Scientist: A methionine sits in a loop of our target, a Dabb family protein, beside strands bearing several hydrophobic side chains. The binder is a helical minibinder of 73 residues.

Target sequence: MLRHIVLVKSDHPEVEKVLNDLPSLIGQVPGLVEVTVAQDHGSMNRGYDRLFILDFDGPDSLAGWDVHPVHTPIRDTLLALAELIVFDIEAGGDLRQSTPGATHGATEV

Starting binder: MTLEELEKFVEEKYRILRNIGLNYEEIYKVLSRLAREFFKDENPSPEEEKELLKEVKRIAERVERRFKEELSR

Here is the predicted structure of the unmutated complex.
């Protein structure tokens, strides 16, 4: 499983609307298993006070998300109105050595 | 940045990410990157960056240990 984690810095209400609509992607985006949207109420976030996580069943599904038509308006809004920090994390970390058939395809944001 | 500020940063962010559902390995990767990004403007030497990341790891391990102890009650 692949976790696509994005920290978001923005004061713009359209960004907030996009983030709150992200859970609706379940069932629209093939291989998207879970969506998490959360707020960092802490003091040391440098404005990155929202985050979202898209959990994909594998790297092929994340690659499909990169080119999915639903993604384009979301990406365009976030890039225009927010600053983003992105992480792609494989579940379990060191699966390459002990998991036969694991995919090593690169994932992009 | 002081060690006190780093400890506050790591402890606060660790608990938030842990509550969201990230495990120790995932949180450490996120916090290591954030520490480098947030303190990039201080132009740390390679040795200073290495020490920063050691401190992040030390603090994160401490917070995870406390979290596990609280759950075992």
């Amino acid at each position: 499983m692949l976790r696509h984690i994005v920290l978001v810095k923005s004061d713009h209400p359209e960004v907030e609307k996009v983030l709150n609509d992200l859970p609706s992607l379940i069932g629209q985006v093939p291989g998207l298993v879970e969506v998490t949207v959360a707020q960092d109420h802490g003091s040391m976030n440098r404005g990155y006070d929202r985050l979202f996580i898209l959990d994909f069943d594998g790297p092929d599904s994340l690659a499909g998300w990169d080119v999915h038509p639903v993604h384009t308006p979301i990406r365009d809004t976030l890039l225009a109105l927010a600053e983003l920090i992105v992480f792609d994390i494989e579940a379990g970390g060191d699966l390459r050595q002990s998991t036969p058939g694991a995919t090593h395809g690169a994932t992009e944001v | 940045m002081t060690l006190e500020e780093l400890e506050k940063f790591v402890e606060e962010k660790y608990r938030i990410l842990r509550n969201i559902g990230l495990n120790y390995e995932e949180i450490y990767k996120v916090l290591s990157r954030l520490a480098r990004e947030f303190f990039k403007d201080e132009n740390p030497s390679p040795e200073e960056e290495k020490e920063l990341l050691k401190e992040v790891k030390r603090i994160a391990e401490r917070v995870e240990r406390r979290f596990k102890e609280e759950l075992s009650r």

Colleague: The structures and changes in binding discussed here are all predictions, not measurements. The binder's first helix lies along the target's D40 and the loop holding that methionine, M44. Its second helix covers the target's L7, I85, F87 and I89. Each candidate is built on and compared with the reference, the best design so far.

Scientist: What happens with G21D, L22V and E26M? The binder's loop residues G21 and L22 graze the target's R3, with L22 also near I5 and I53. E26, in helix 2, forms a salt bridge with R3 and rests on I89.

Colleague: Predicted affinity decreases sharply, and no reliable binding pose emerges. Losing the salt bridge or the glycine's flexibility could be responsible, but the edits cannot be separated.

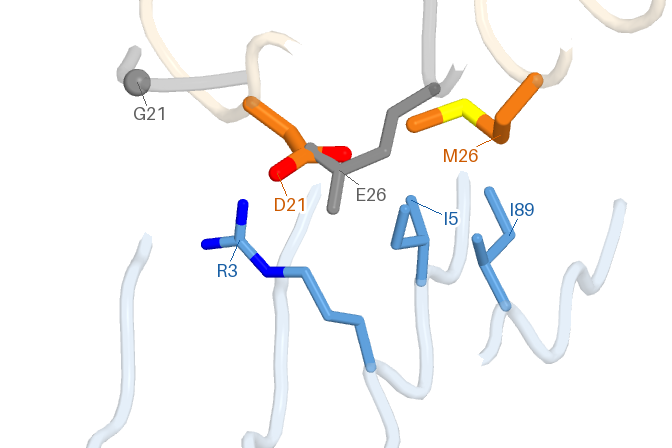
E26M and G21D, overlaid on the reference pose near target R3, I5 and I89, with old side chains gray, new ones orange and target residues blue. In every panel, a dashed line is a polar contact in that particular model; only those that persist from model to model count as bonds in the text.

Scientist: And E12N, I20T and G21W? In helix 1, E12 touches the target's G42 and hydrogen-bonds to the S43 backbone, close to the similarly charged D40. I20 lies against A38 and L51, while G21 brushes R3.

Colleague: This candidate is far less likely to bind, by the model, and its placement is uncertain. Threonine may weaken a hydrophobic contact, asparagine may fall short of the target loop, or tryptophan may strain the turn.

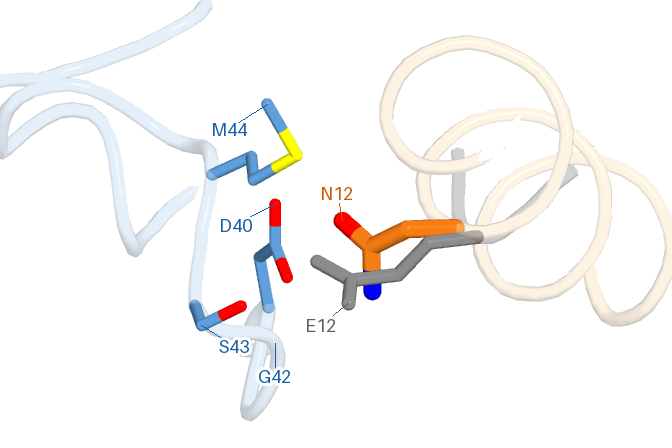
E12N, overlaid on the reference pose beside target D40, G42, S43 and M44.

Scientist: What about F38L alone? In helix 2, F38 nestles against the target's N45, R46 and Y48, and its backbone hydrogen-bonds to R46.

Colleague: It is predicted to be strongly deleterious, leaving no dependable pose. Leucine is still hydrophobic, so this site probably needs the breadth of a flat ring.

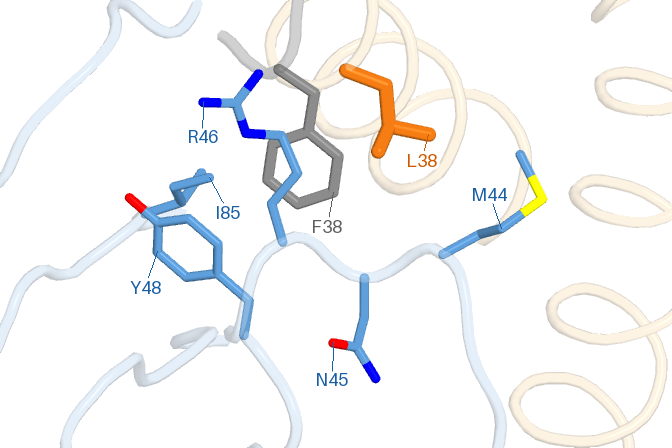
F38L with target N45, R46 and Y48.

Scientist: Suppose F9M, V30I and R33Y come together. F9 leans on the target's M44 and V30 on F87, while R33 contacts I85 and F87 and hydrogen-bonds to the V86 backbone.

Colleague: They are predicted to impair binding severely. With no trustworthy pose, the cause is unclear, though the edits could disturb both helices' contacts at once.

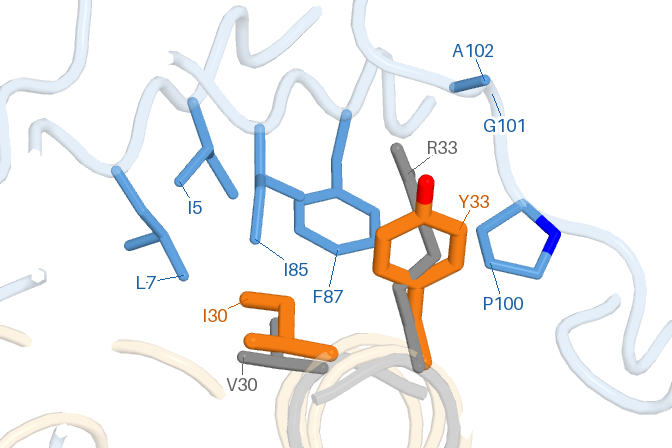
R33Y and V30I near target L7, I85 and F87.

Scientist: How do K8E and E37I fare? K8, in helix 1, only skims the target's S43 and M44, and E37, in helix 2, just reaches R46.

Colleague: Predicted affinity increases, and both edits enter the reference. E8 now lies against M44, and I37 against the target's I85. Two marginal positions make fuller contact, one pairing hydrophobic side chains, and either could explain the gain.

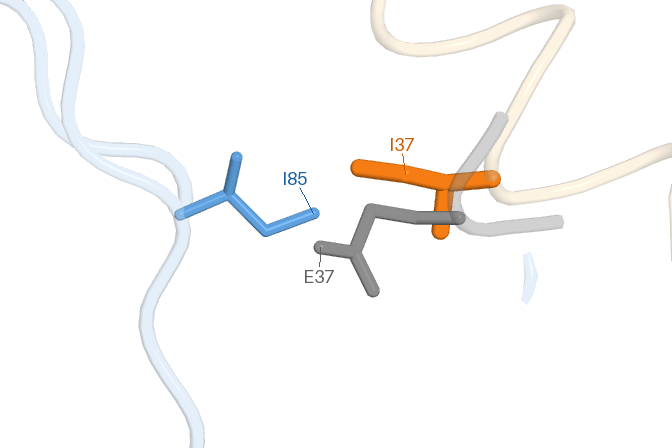
E37I beside target I85.

Scientist: With E8 resting on the target's M44, what does E8R do?

Colleague: It is predicted to be neutral, so E8 stays. R8 hardly meets M44, while the binder's F39 gains contact with it. Those shifts may offset each other, and the sign of the charge here seems to matter little.

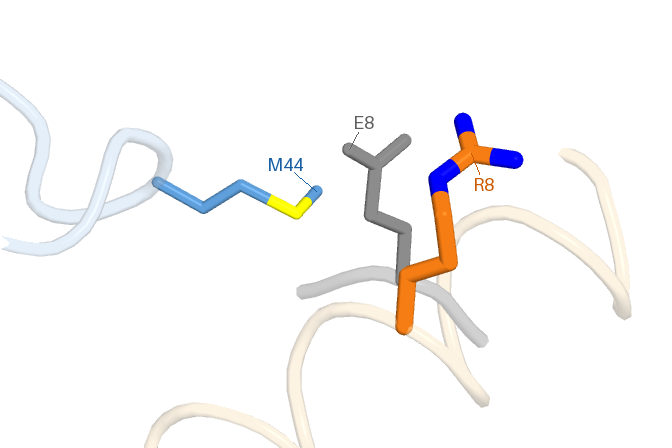
E8R beside target M44.

Scientist: Consider E12N, E26K and L34I. E12 now hydrogen-bonds to the target backbone at both S43 and M44, E26 pairs with R3, and L34, in helix 2, touches L7, I85 and F87.

Colleague: By the model, binding becomes much less likely, with no convincing pose. Lysine would put a positive charge beside R3, and isoleucine branches closer to the backbone than leucine, which could spoil the fit. The shorter residue at 12 may also contribute.

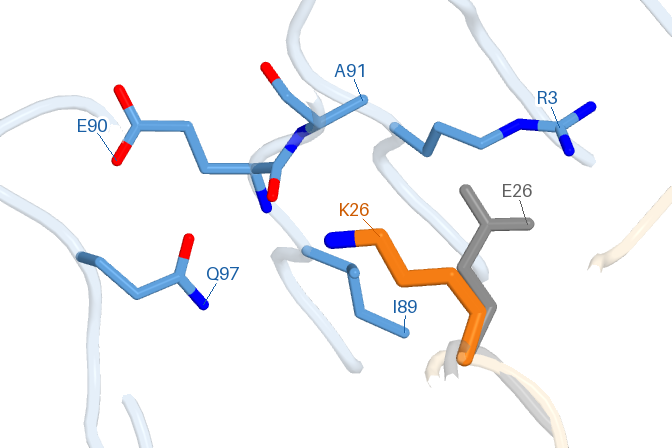
E26K, overlaid on the reference pose near target R3 and I89.

Scientist: What of E12K with R33Y? E12 holds the target loop next to the acidic D40, and R33 contacts the target's F87 and V86 backbone.

Colleague: The pair is predicted to be highly deleterious, and the binder cannot be placed reliably. Lysine might complement D40, but it cannot accept hydrogen bonds as glutamate does, and tyrosine may not reproduce arginine's bond to V86. Neither edit can be blamed individually.

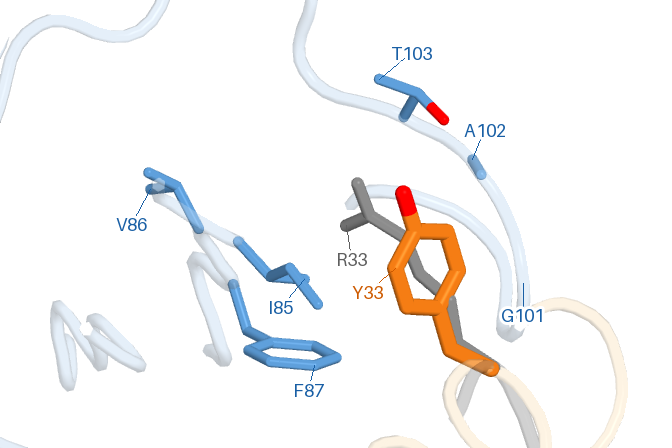
R33Y, overlaid on the reference pose near target I85, V86 and F87.

Scientist: And F38M, replacing the ring that lies against the target's N45, R46 and Y48?

Colleague: Predicted affinity decreases steeply, and the pose is unresolved. A flexible hydrophobic chain does not stand in for phenylalanine either, which again suggests that ring shape matters.

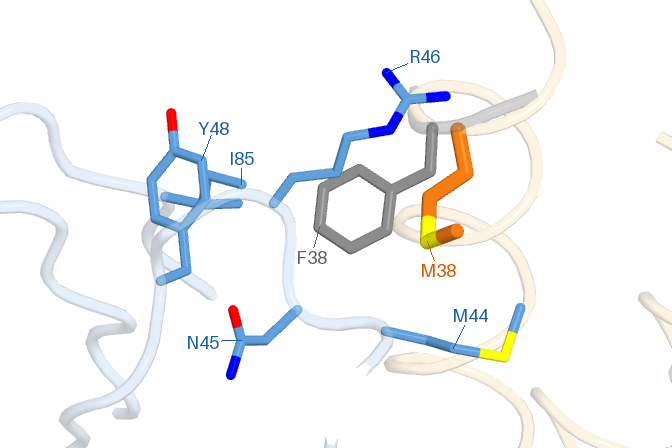
F38M, overlaid on the reference pose near target N45, R46 and Y48.

Scientist: E5, early in helix 1, has only glancing contact with the target's M44. What follows from E5T?

Colleague: Predicted binding is essentially unchanged, and the reference keeps E5. Threonine also just brushes M44, so this position is probably too peripheral for the swap to matter.

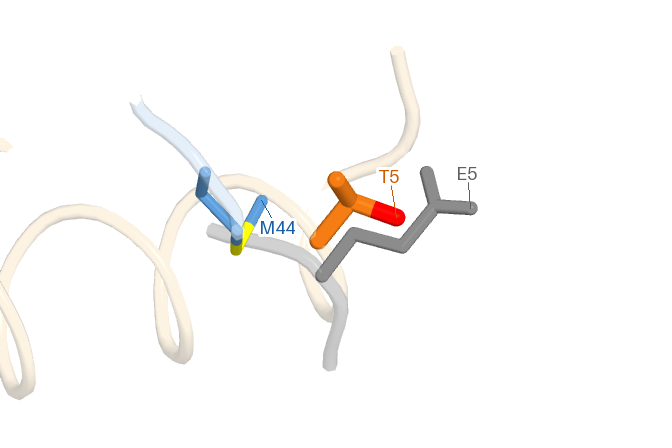
E5T near target M44.

Scientist: How about I16K and L34M? I16, in helix 1, grazes the target's D40 and G42, while L34 sits against L7, I85 and F87.

Colleague: Together they are predicted to impair binding greatly. K16 forms a salt bridge with D40, but M34 retains only L7. The binder's K13 gains a hydrogen bond to the target's S43 backbone, while E12 loses its bond to M44. Poorer hydrophobic packing may outweigh the new charge pair, though neither edit is isolated.

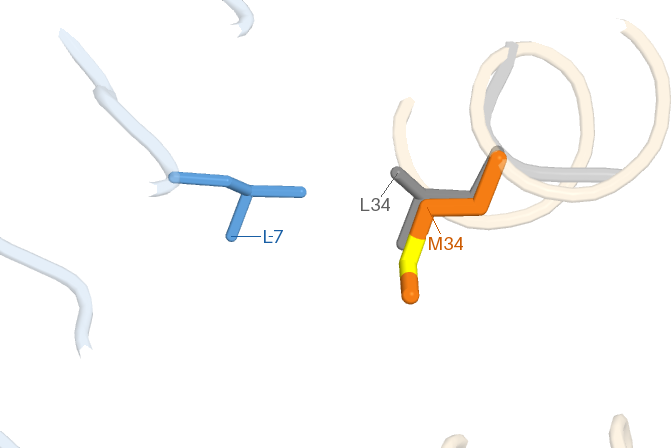
L34M beside target L7, with the old binder overlaid on the new pose.

Scientist: What does F38Y do, adding a hydroxyl to the ring that meets the target's N45, R46 and Y48?

Colleague: The candidate is less likely to bind, by the model, though the penalty is smaller than for leucine or methionine. Y38 hydrogen-bonds to the N45 backbone and still touches R46, but loses the Y48 contact and the backbone bond to R46. The ring probably preserves part of the fit, while the hydroxyl shifts its seating.

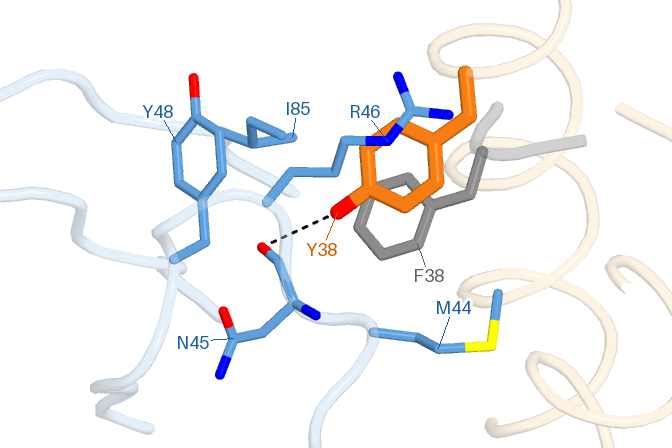
F38Y with target N45, R46 and Y48.

Scientist: Take K29Y, F38M and D41E, all in helix 2. K29 lightly touches the target's I89, F38 occupies its site by R46, and D41 has no consistent partner.

Colleague: A large decrease in affinity is predicted, without a credible pose. F38M alone has a similar effect, so it could suffice, and the other edits do not rescue it.

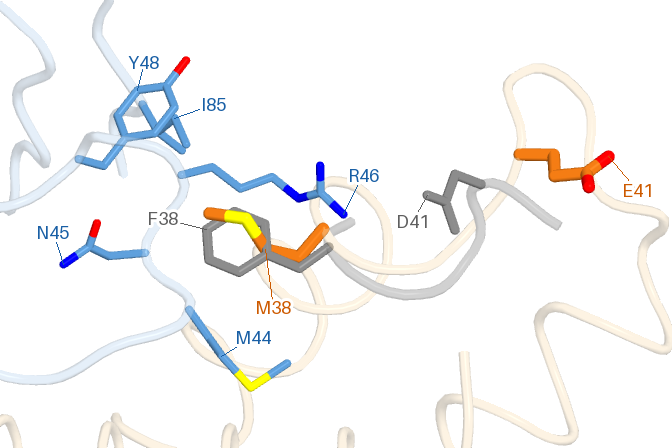
F38M and D41E, with target N45, R46 and Y48.

Scientist: And F38L with D41Q, changing the same ring beside the target's R46 and the same unpartnered binder aspartate?

Colleague: This is predicted to be very deleterious, and the binder's position is again uncertain. The result matches F38L alone, pointing to the missing ring.

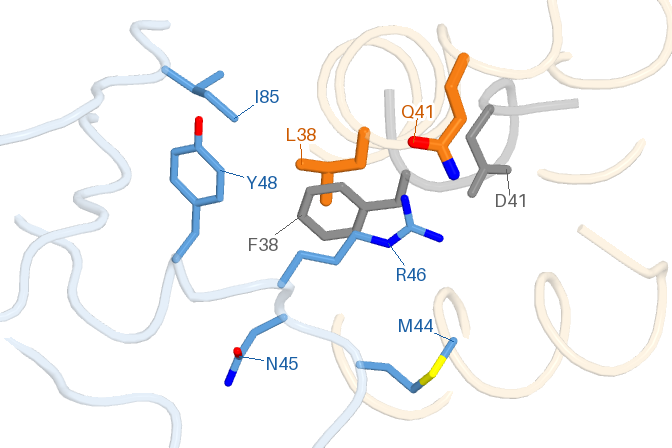
F38L and D41Q, with target N45, R46 and Y48.

Scientist: What does F9M do by itself, where the binder's ring rests on the target's M44?

Colleague: It makes binding far less likely, by the model. M9 still lies against M44, so the contacts do not explain the loss. Perhaps a rigid aromatic face suits the target's methionine better, or supports the binder's own fold.

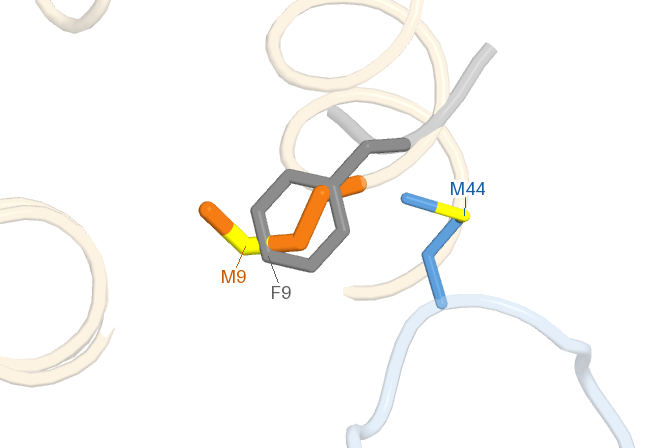
F9M beside target M44.

Scientist: What about I16Y, where isoleucine scarcely reaches the target's D40 and G42?

Colleague: It is predicted to improve binding and joins the reference. Y16 lies against the target's Q39 and D40 and hydrogen-bonds to the D40 backbone, although the binder's K13 loses contact with N45. The longer side chain probably spans a gap, supplying both surface and a polar group.

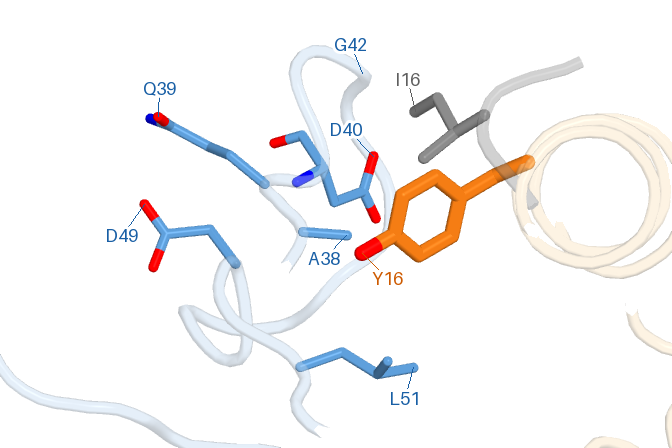
I16Y with target Q39, D40 and G42.

Scientist: And K29V, V63A and R66E? K29 now rests on the target's I89, while V63 and R66, in helix 3, make no lasting target contact.

Colleague: The combination is predicted to be beneficial and becomes the reference. V29 touches both I89 and the target's L95, and the binder's G21 backbone gains a hydrogen bond to R3. Valine plausibly suits that hydrophobic patch, but the helix 3 edits could contribute indirectly.

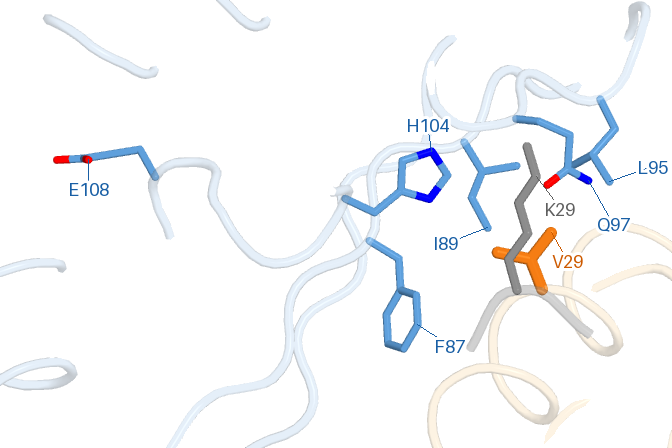
K29V near target F87, I89 and L95.

Scientist: Which design comes out best overall?

Colleague: That one, carrying K8E, I16Y, K29V, E37I, V63A and R66E. Its predicted affinity is far above the starting design's, and its interface is modelled with confidence.

Its sequence is: MTLEELEEFVEEKYRYLRNIGLNYEEIYVVLSRLARIFFKDENPSPEEEKELLKEVKRIAERAEREFKEELSR

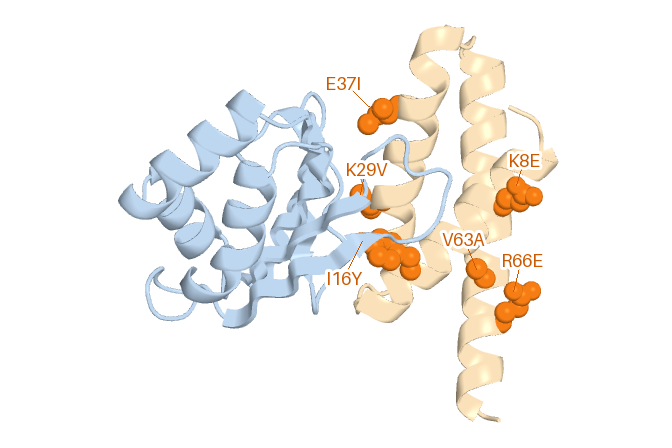
The final complex, with the target pale blue, the binder pale orange and side chains that differ from the start as orange spheres.

Scientist: So what does this target want from a binder?

Colleague: The predictions favor aromatic side chains along the target's stretch from Q39 to Y48: phenylalanine at binder position 9 against M44, tyrosine at 16 against Q39 and D40, and phenylalanine at 38 against N45, R46 and Y48. Single edits support all three.

Across the strands, they favor a hydrophobic face made of the binder's I20, V29, V30, L34 and I37. Around it, binder E12 hydrogen-bonds to target S43, K13 pairs with D40, E26 and the G21 backbone engage R3, and R33 lies on F87. Support for these comes from contacts and combined edits, so it is less certain.

The predictions argue against leucine, methionine or even tyrosine at 38, and against methionine at 9. More tentatively, they disfavor disturbing the polar anchors or trading hydrophobic packing for a salt bridge. Binder positions 5 and 8 appear to leave room for variation.